# A nanobody for an E2F/DP winged-helix domain

One leucine stands apart at this binding site: it lies in a loop, while the site's other residues sit on helices. The target is the winged-helix DNA-binding domain of an E2F/DP family protein from Pterygota, and the binder is a 125-residue nanobody.

Target sequence: MADNQQSRFEKSLGLLTIRFVSLLQKAKDGVLDLKIAADMLAVRQKRRIYDITNVLEGIGLIEKKSKNSIQWK

Starting nanobody: QVQLVESGGGSVQAGGSLRLSCAASGRTDGIIFMAWFRQAPGKERENVAVILLIADRTYYAESVKGRFTISRDNAKNTVYLQMNSLKPEDTAVYYCAALFGLSEHFSRPEEYSYWGQGTQVTVSS

Co-folded model of the target and the binder:
């Protein structure tokens, strides 16, 4: 039971992560506005975007460029 | 829902090379990280290499940097580990693993939910 619920949650966040990184890869100069990303990904709760960006920043893939934008490192 | 099958293990003299393959099948959409781990007798399972699939970013244990290369073939859902300049201390069972979640702890084996059966690599002096 718990493993199935955690696996479903992990897959959901994983698919959102794939879509997010795809947007970032297409972004001009490697810079992505997080409000635009949330809109394009149809994400109502910005916390999900921050969960993704916090980890991507922690693993060295991106850095904050401004309050609401990030850039590929 | 995901099956991982390793191949390519074997015995080789020190200084030699081997190429491991990990074929992923089933529901492979959504895999975030694929990784190679290894475990020598009496030791803890340790990370060898990781690939972040969507970005093709790779990470390596310090002990294998410059000698091992992780790569993938998107058309076949296959991940490889090219192992060059092998040393006796590389002797271990090598495991392929898949992680569906985004994690800062992608080098920890407990983060991975799907594992292959393992393939033995033996490096003789």
């Amino acid at each position: 039971m718990a493993d199935n619920q955690q696996s479903r949650f992990e897959k959901s966040l994983g698919l959102l992560t794939i879509r997010f990184v795809s947007l970032l890869q297409k972004a001009k100069d490697g810079v992505l506005d997080l409000k635009i990303a949330a809109d394009m990904l149809a994400v109502r709760q910005k916390r999900r975007i921050y969960d993704i960006t916090n980890v991507l920043e922690g693993i060295g893939l991106i850095e904050k460029k401004s309050k609401n934008s990030i850039q590929w490192k | 829902q995901v099956q991982l099958v390793e191949s390519g293990g074997g015995s080789v003299q020190a200084g030699g090379s081997l190429r491991l393959s990990c074929a992923a099948s089933g529901r492979t959409d959504g895999i975030i990280f694929m990784a190679w781990f290894r475990q020598a007798p009496g030791k803890e399972r340790e990370n060898v290499a990781v690939i972040l699939l969507i970005a093709d970013r790779t990470y390596y244990a310090e002990s294998v940097k410059g000698r091992f290369t992780i790569s993938r073939d998107n058309a076949k859902n296959t991940v490889y580990l090219q192992m060059n300049s092998l040393k006796p201390e590389d002797t271990a069972v090598y495991y392929c693993a898949a992680l569906f979640g985004l994690s800062e702890h992608f080098s920890r084996p407990e983060e991975y939910s799907y594992w292959g059966q393992g393939t033995q690599v033996t490096v003789s002096s």

Structures and binding outcomes here are all predictions from modelled interfaces, not measurements. Numbering is sequential along each chain, without an antibody scheme. Each trial changes the incumbent, the best nanobody so far, and is compared with it.

## Proline in place of Ser103

The binder's Ser103, in CDR3, grazes the target's Val55 and Ile59. What is the expected outcome of proline here?

Binding is likely impaired, and no reliable pose emerges. Proline restricts the backbone and may distort a loop whose neighboring residues lie against the target.

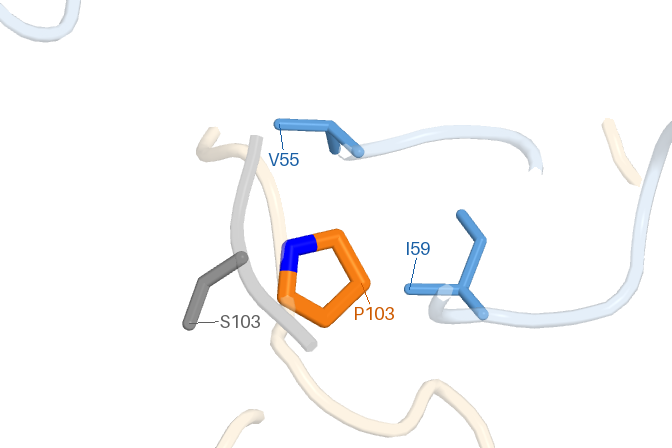
Proline in place of Ser103 near Val55 and Ile59, with the old side chain gray, the new one orange and target residues blue. In every panel, a dashed line is a polar contact in that particular model; some don't hold up in repeat predictions, and the text doesn't count them.

## Serine in place of Tyr114

Tyr114, in CDR3, brushes the target's Ser7 and Lys11. Would a serine variant bind less well?

No, it is predicted to bind about as well. Serine keeps no lasting contact, suggesting that the ring contributes little in this design.

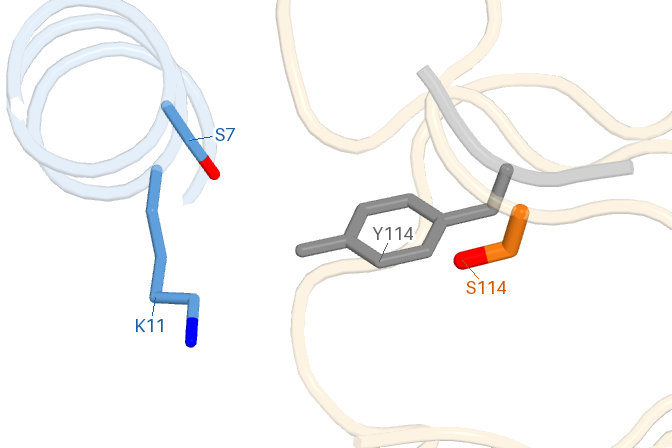
Serine in place of Tyr114, with the target's Ser7 and Lys11.

## Leucine in place of Asp29

Asp29, in CDR1, has no stable contact with the target. In the model, does leucine tighten or loosen the complex?

Neither; the modelled complex is about as tight. Leucine finds no regular partner either, so its hydrophobic surface probably goes unused.

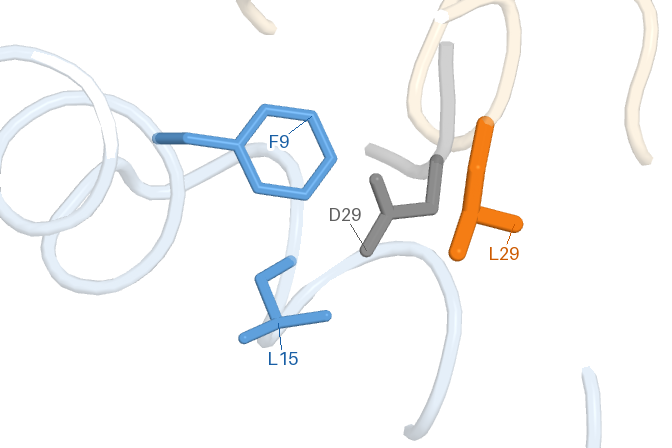
Leucine in place of Asp29, with the target's Phe9 and Leu15.

## Asparagine in place of Ile54

Ile54, in CDR2, rests against the target's Ile18 and Val21, and its backbone hydrogen-bonds to Gln25. How is predicted binding affected by asparagine?

Negatively, and the pose becomes uncertain. A polar amide is probably a poor partner for those two hydrocarbon side chains.

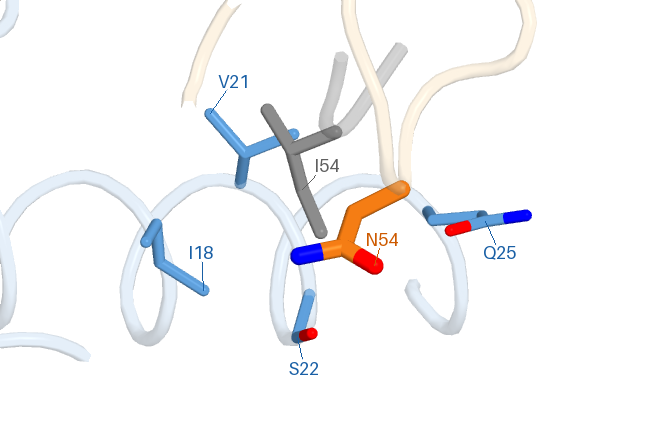
Asparagine in place of Ile54, with the target's Ile18, Val21 and Gln25.

## Valine in place of Ser113

Imagine a binder that differs only by valine in place of Ser113, a CDR3 residue that skims the target's Glu10. How would its affinity compare?

Predicted affinity is roughly unchanged. Valine makes no persistent contact, while the binder's Asp29 now meets the target's Leu15. Position 113 appears peripheral.

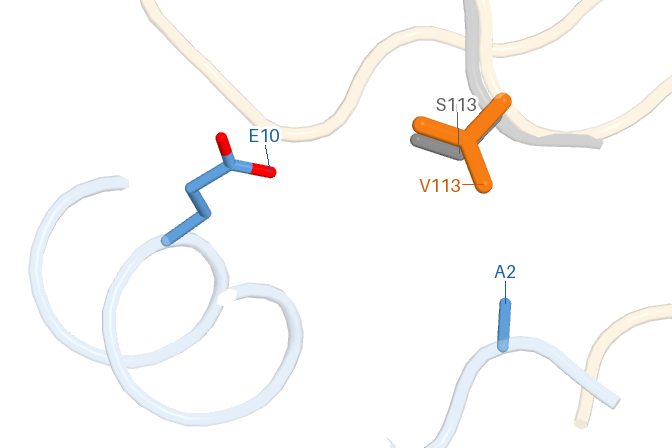
Valine in place of Ser113, with the target's Ala2 and Glu10.

## Tryptophan in place of Arg57

Arg57, in CDR2, lies against the target's loop leucine, Leu61, and hydrogen-bonds to the backbone of Lys73. Is there any binding benefit from tryptophan?

Yes, a predicted benefit, and this variant becomes the incumbent. Tryptophan covers the target's Ile59 and Leu61 and hydrogen-bonds to the Ile59 backbone. Elsewhere, the binder's Ile54 gains the target's Thr17, and its Leu52 leaves Leu61. The indole probably suits this spot by combining a broad nonpolar face with a hydrogen-bond donor.

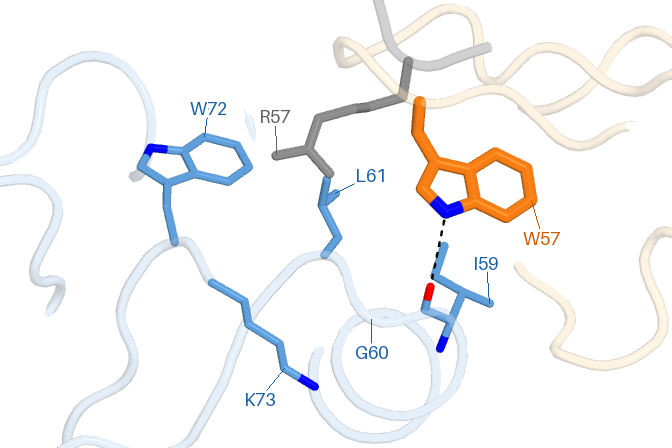
Tryptophan in place of Arg57, with the target's Ile59, Leu61, Trp72 and Lys73.

## Tyrosine in place of Phe33, arginine in place of Leu102

Phe33, in CDR1, just reaches the target's Ile59, while Leu102, in CDR3, nestles among the target's Thr17, Ile52, Val55 and Leu56. What is expected with tyrosine at 33 and arginine at 102?

Binding is likely much impaired, with no dependable pose. Burying a charge in that largely nonpolar pocket is a plausible cause, but this trial cannot separate the changes.

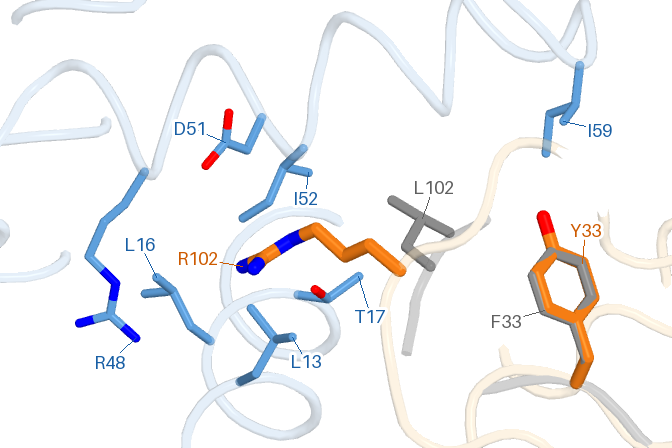
Tyrosine in place of Phe33 and arginine in place of Leu102, laid onto the earlier pose near the target's Thr17, Ile52 and Ile59.

## Glutamate in place of Leu102

Would glutamate alone in place of Leu102, in the pocket of the target's Thr17, Ile52, Val55 and Leu56, make the nanobody bind less well?

Yes, far less well by prediction, and the model cannot place it reliably. A carboxylate would probably shed water here without finding a compensating partner.

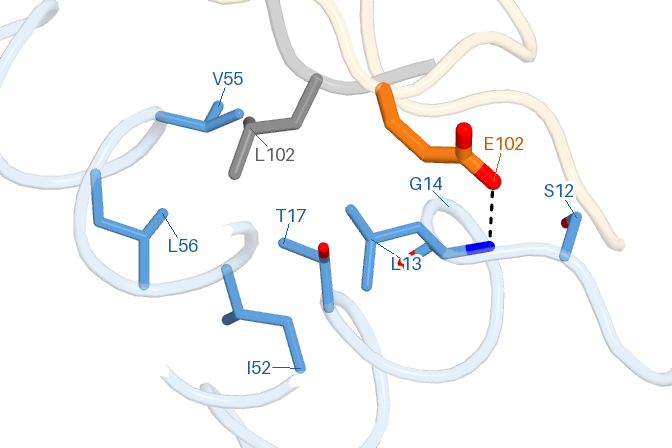
Glutamate in place of Leu102, with the target's Thr17, Ile52, Val55 and Leu56.

## Tyrosine in place of Phe33, arginine in place of Trp57

Phe33 grazes the target's Ile59, and Trp57 covers Ile59 and Leu61. In the model, do tyrosine at 33 and arginine at 57 tighten or loosen the complex?

They loosen the modelled complex greatly, leaving no convincing pose. This variant is simply the starting nanobody with Tyr33. Since the start has a defined pose, the added hydroxyl seems harmful, though the light contact does not explain why.

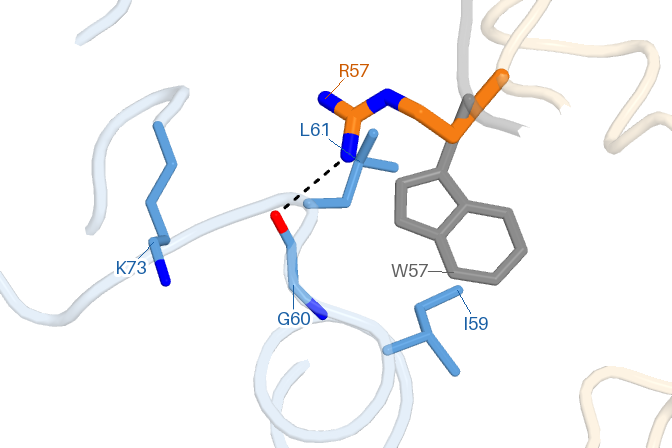
Arginine in place of Trp57, with the target's Ile59, Leu61 and Lys73.

## Asparagine in place of Ala55

The binder's Ala55, in CDR2, sits against the target's Leu61 and Trp72. How is predicted binding affected by asparagine?

Very negatively, with no trustworthy pose. The larger, polar side chain may not fit where a methyl group meets nonpolar neighbors.

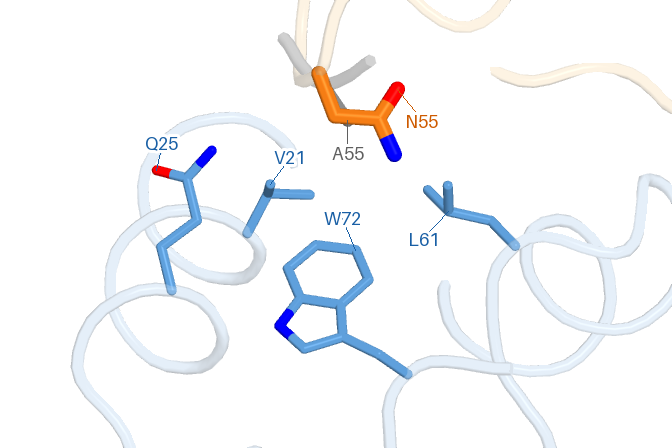
Asparagine in place of Ala55, laid onto the earlier pose near the target's Leu61 and Trp72.

## Arginine in place of Gly101

Imagine changing only Gly101, a CDR3 residue without a regular target contact, to arginine. How would affinity compare?

Predicted affinity is far lower, and the pose is unresolved. The contacts offer no explanation, though this version of the loop may have trouble accommodating a long side chain.

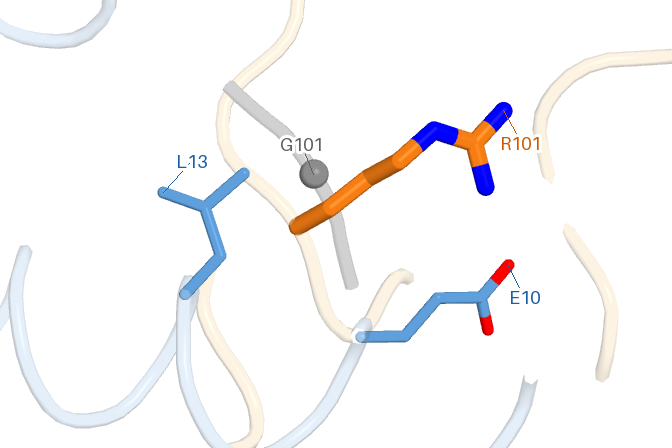
Arginine in place of Gly101, with the target's Glu10 and Leu13.

## Methionine in place of Glu104

Glu104, in CDR3, lies over the target's Val55 and Gly58. Is there any binding benefit from methionine?

Yes, the model predicts one, and Met104 joins Trp57 in the incumbent. Methionine touches the same target residues, so the gain probably comes from covering a nonpolar patch with an uncharged chain.

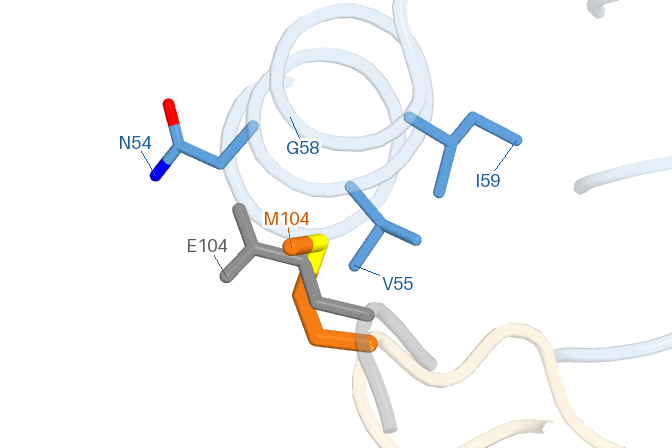
Methionine in place of Glu104, with the target's Val55, Gly58 and Ile59.

## Methionine in place of Ile54

Ile54 currently meets the target's Thr17 and Val21, with a backbone hydrogen bond to Gln25. What is the expected outcome of methionine?

Binding is likely comparable, so isoleucine stays. Methionine keeps Val21 and the hydrogen bond and trades Thr17 for Ile18, while the binder's Ala55 loses the target's Trp72. Set beside asparagine, this suggests that hydrophobicity matters more here than exact shape.

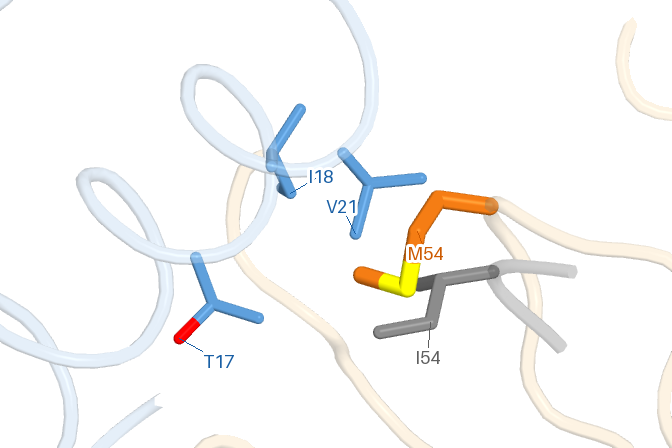
Methionine in place of Ile54, with the target's Thr17, Ile18 and Val21.

## Arginine in place of Gly101, methionine in place of Leu102

Gly101 has no steady partner, and Leu102 occupies the pocket of the target's Thr17, Ile52, Val55 and Leu56. Would a variant with arginine at 101 and methionine at 102 bind less well?

No, it is predicted to bind better, and both changes enter the incumbent. Met102 keeps the pocket contacts, and Arg101 leans on the target's Leu13. The binder's Phe100 picks up the target's Glu10 and a backbone-to-backbone hydrogen bond with Gly14, and Met104 reaches the target's Ile59. In CDR2, Ile54 loses its bond to the target's Gln25, and Ala55 leaves Leu61 and Trp72.

Arginine alone fared badly in the earlier design, so flexible methionines at 102, 104 or both may let the loop accommodate it. Met102 is never tried alone, so neither change can take the credit.

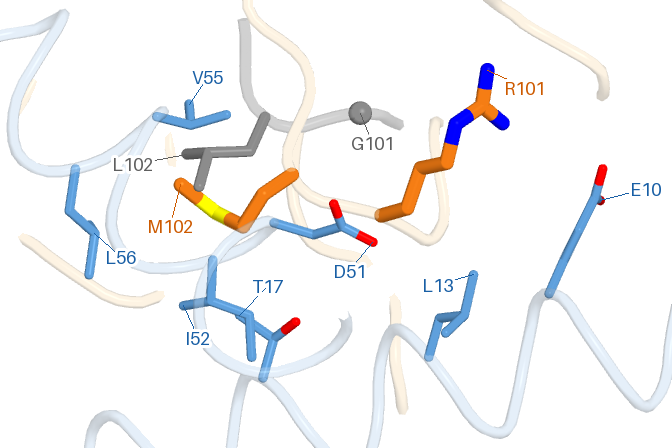
Arginine in place of Gly101 and methionine in place of Leu102, with the target's Leu13, Thr17, Ile52, Val55 and Leu56.

## Threonine in place of Leu99, lysine in place of Glu111

Neither Leu99 nor Glu111, both in CDR3, consistently touches the target. In the model, do threonine at 99 and lysine at 111 tighten or loosen the complex?

They loosen the modelled complex, though neither new residue makes steady contact. The binder's Arg101 moves from the target's Leu13 to Glu10, Phe100 loses its bond to the target's Gly14, and the binder's Ile32 leaves the target's Ile18. Either change might act by reshaping the loop.

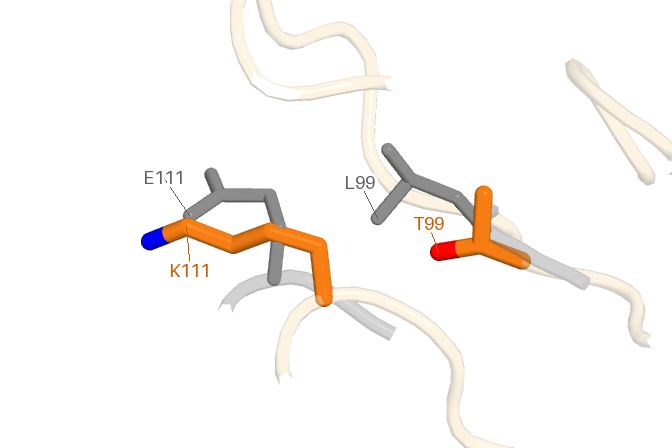
Threonine in place of Leu99 and lysine in place of Glu111, with no target residue close enough to draw.

## Arginine in place of Trp57, tyrosine in place of Phe106

Trp57 covers the target's Ile59 and Leu61, and Phe106, in CDR3, lightly touches Ile59. How is predicted binding affected by arginine at 57 with tyrosine at 106?

Very negatively, and no pose is well supported. Losing the indole probably contributes, but the new hydroxyl's share is unknown.

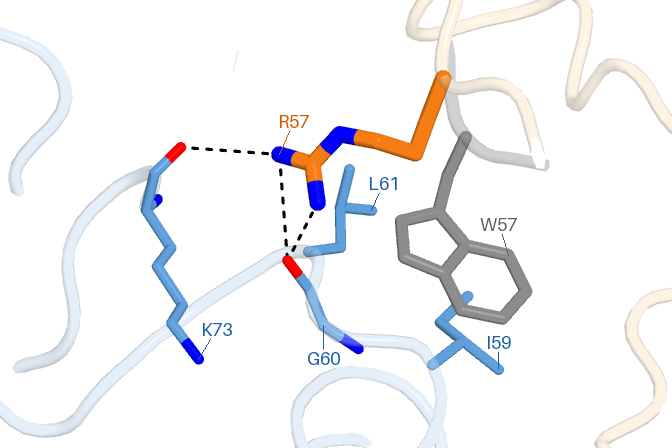
Arginine in place of Trp57, with the target's Ile59, Leu61 and Lys73.

## Serine in place of Phe106

Imagine changing only Phe106, with its slight contact to the target's Ile59, to serine. How would affinity compare?

Predicted affinity is far lower, with no settled pose. So small a contact hardly explains this; the ring may instead support CDR3's shape.

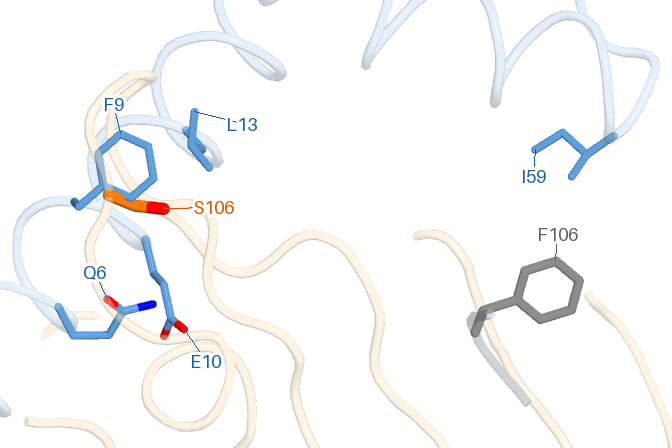
Serine in place of Phe106, laid onto the earlier pose near the target's Phe9, Leu13 and Ile59.

## Arginine in place of Trp57, lysine in place of Glu111

Trp57 rests on the target's Ile59 and Leu61 and bonds to the Ile59 backbone, while Glu111 has no regular partner. Is there any binding benefit from arginine at 57 with lysine at 111?

None; the pair is a large predicted liability. Arginine keeps the hydrogen bond and Leu61 but no longer packs against Ile59, and lysine finds no partner. The binder's Ala55 regains the target's Leu61, while Met102 loses the target's Ile52. The hydrogen bond alone seems insufficient to replace tryptophan, though lysine may share the blame.

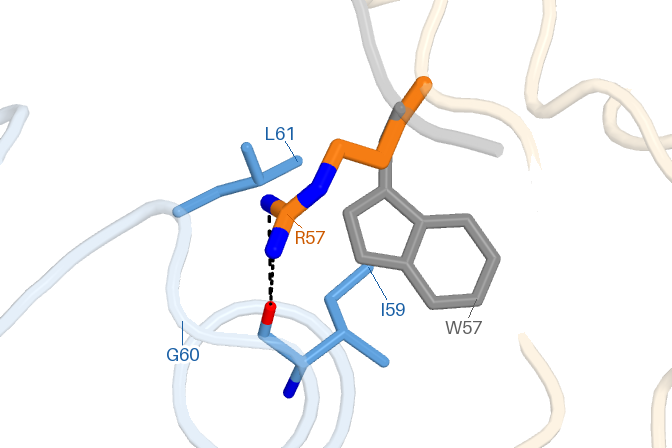
Arginine in place of Trp57, with the target's Ile59, Gly60 and Leu61.

## The resulting nanobody

The best design overall carries Trp57, Arg101, Met102 and Met104. It is predicted to bind far better than the start, with a confidently modelled interface.

Its sequence: QVQLVESGGGSVQAGGSLRLSCAASGRTDGIIFMAWFRQAPGKERENVAVILLIADWTYYAESVKGRFTISRDNAKNTVYLQMNSLKPEDTAVYYCAALFRMSMHFSRPEEYSYWGQGTQVTVSS

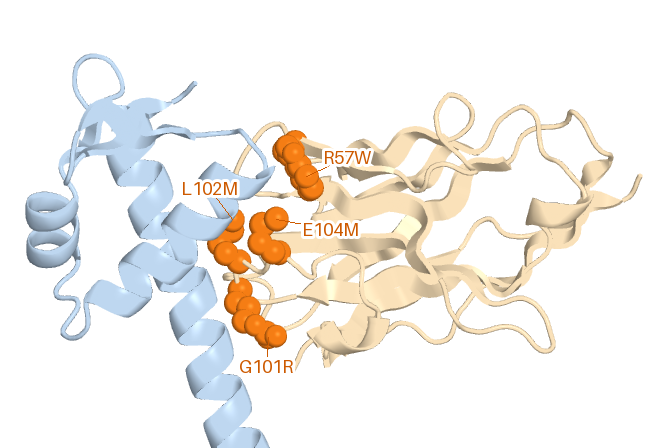
The whole final complex, with the target pale blue, the binder pale orange and the side chains that differ from the start as orange spheres.

## What does this target want from a binder?

The predictions favor nonpolar coverage of its helices and loop leucine. That means methionine or leucine at binder position 102 for the target's Thr17, Ile52, Val55 and Leu56, methionine at 104 over Val55, Gly58 and Ile59, and tryptophan at 57 against Ile59 and Leu61. Position 54 suits isoleucine or methionine beside the target's Val21.

The binder's Ile32 covers the target's Gly14, Thr17 and Ile18, and its Phe100 meets the target's Glu10, Lys11 and Gly14, though neither is varied. Arg101, against the target's Leu13, is favored only alongside Met102 and Met104. Binder positions 29, 113 and 114 tolerate the changes tried, although Tyr114 ends up hydrogen-bonded to the target's Ser7. The binder's Arg27 near the target's Lys11 remains an untested possible repulsion.

The predictions argue against charge at 102, asparagine at 54 or 55, and proline at 103. They also favor keeping Phe33 and Phe106, and caution against changing Leu99 and Glu111 together, even though these residues have little or no contact with the target.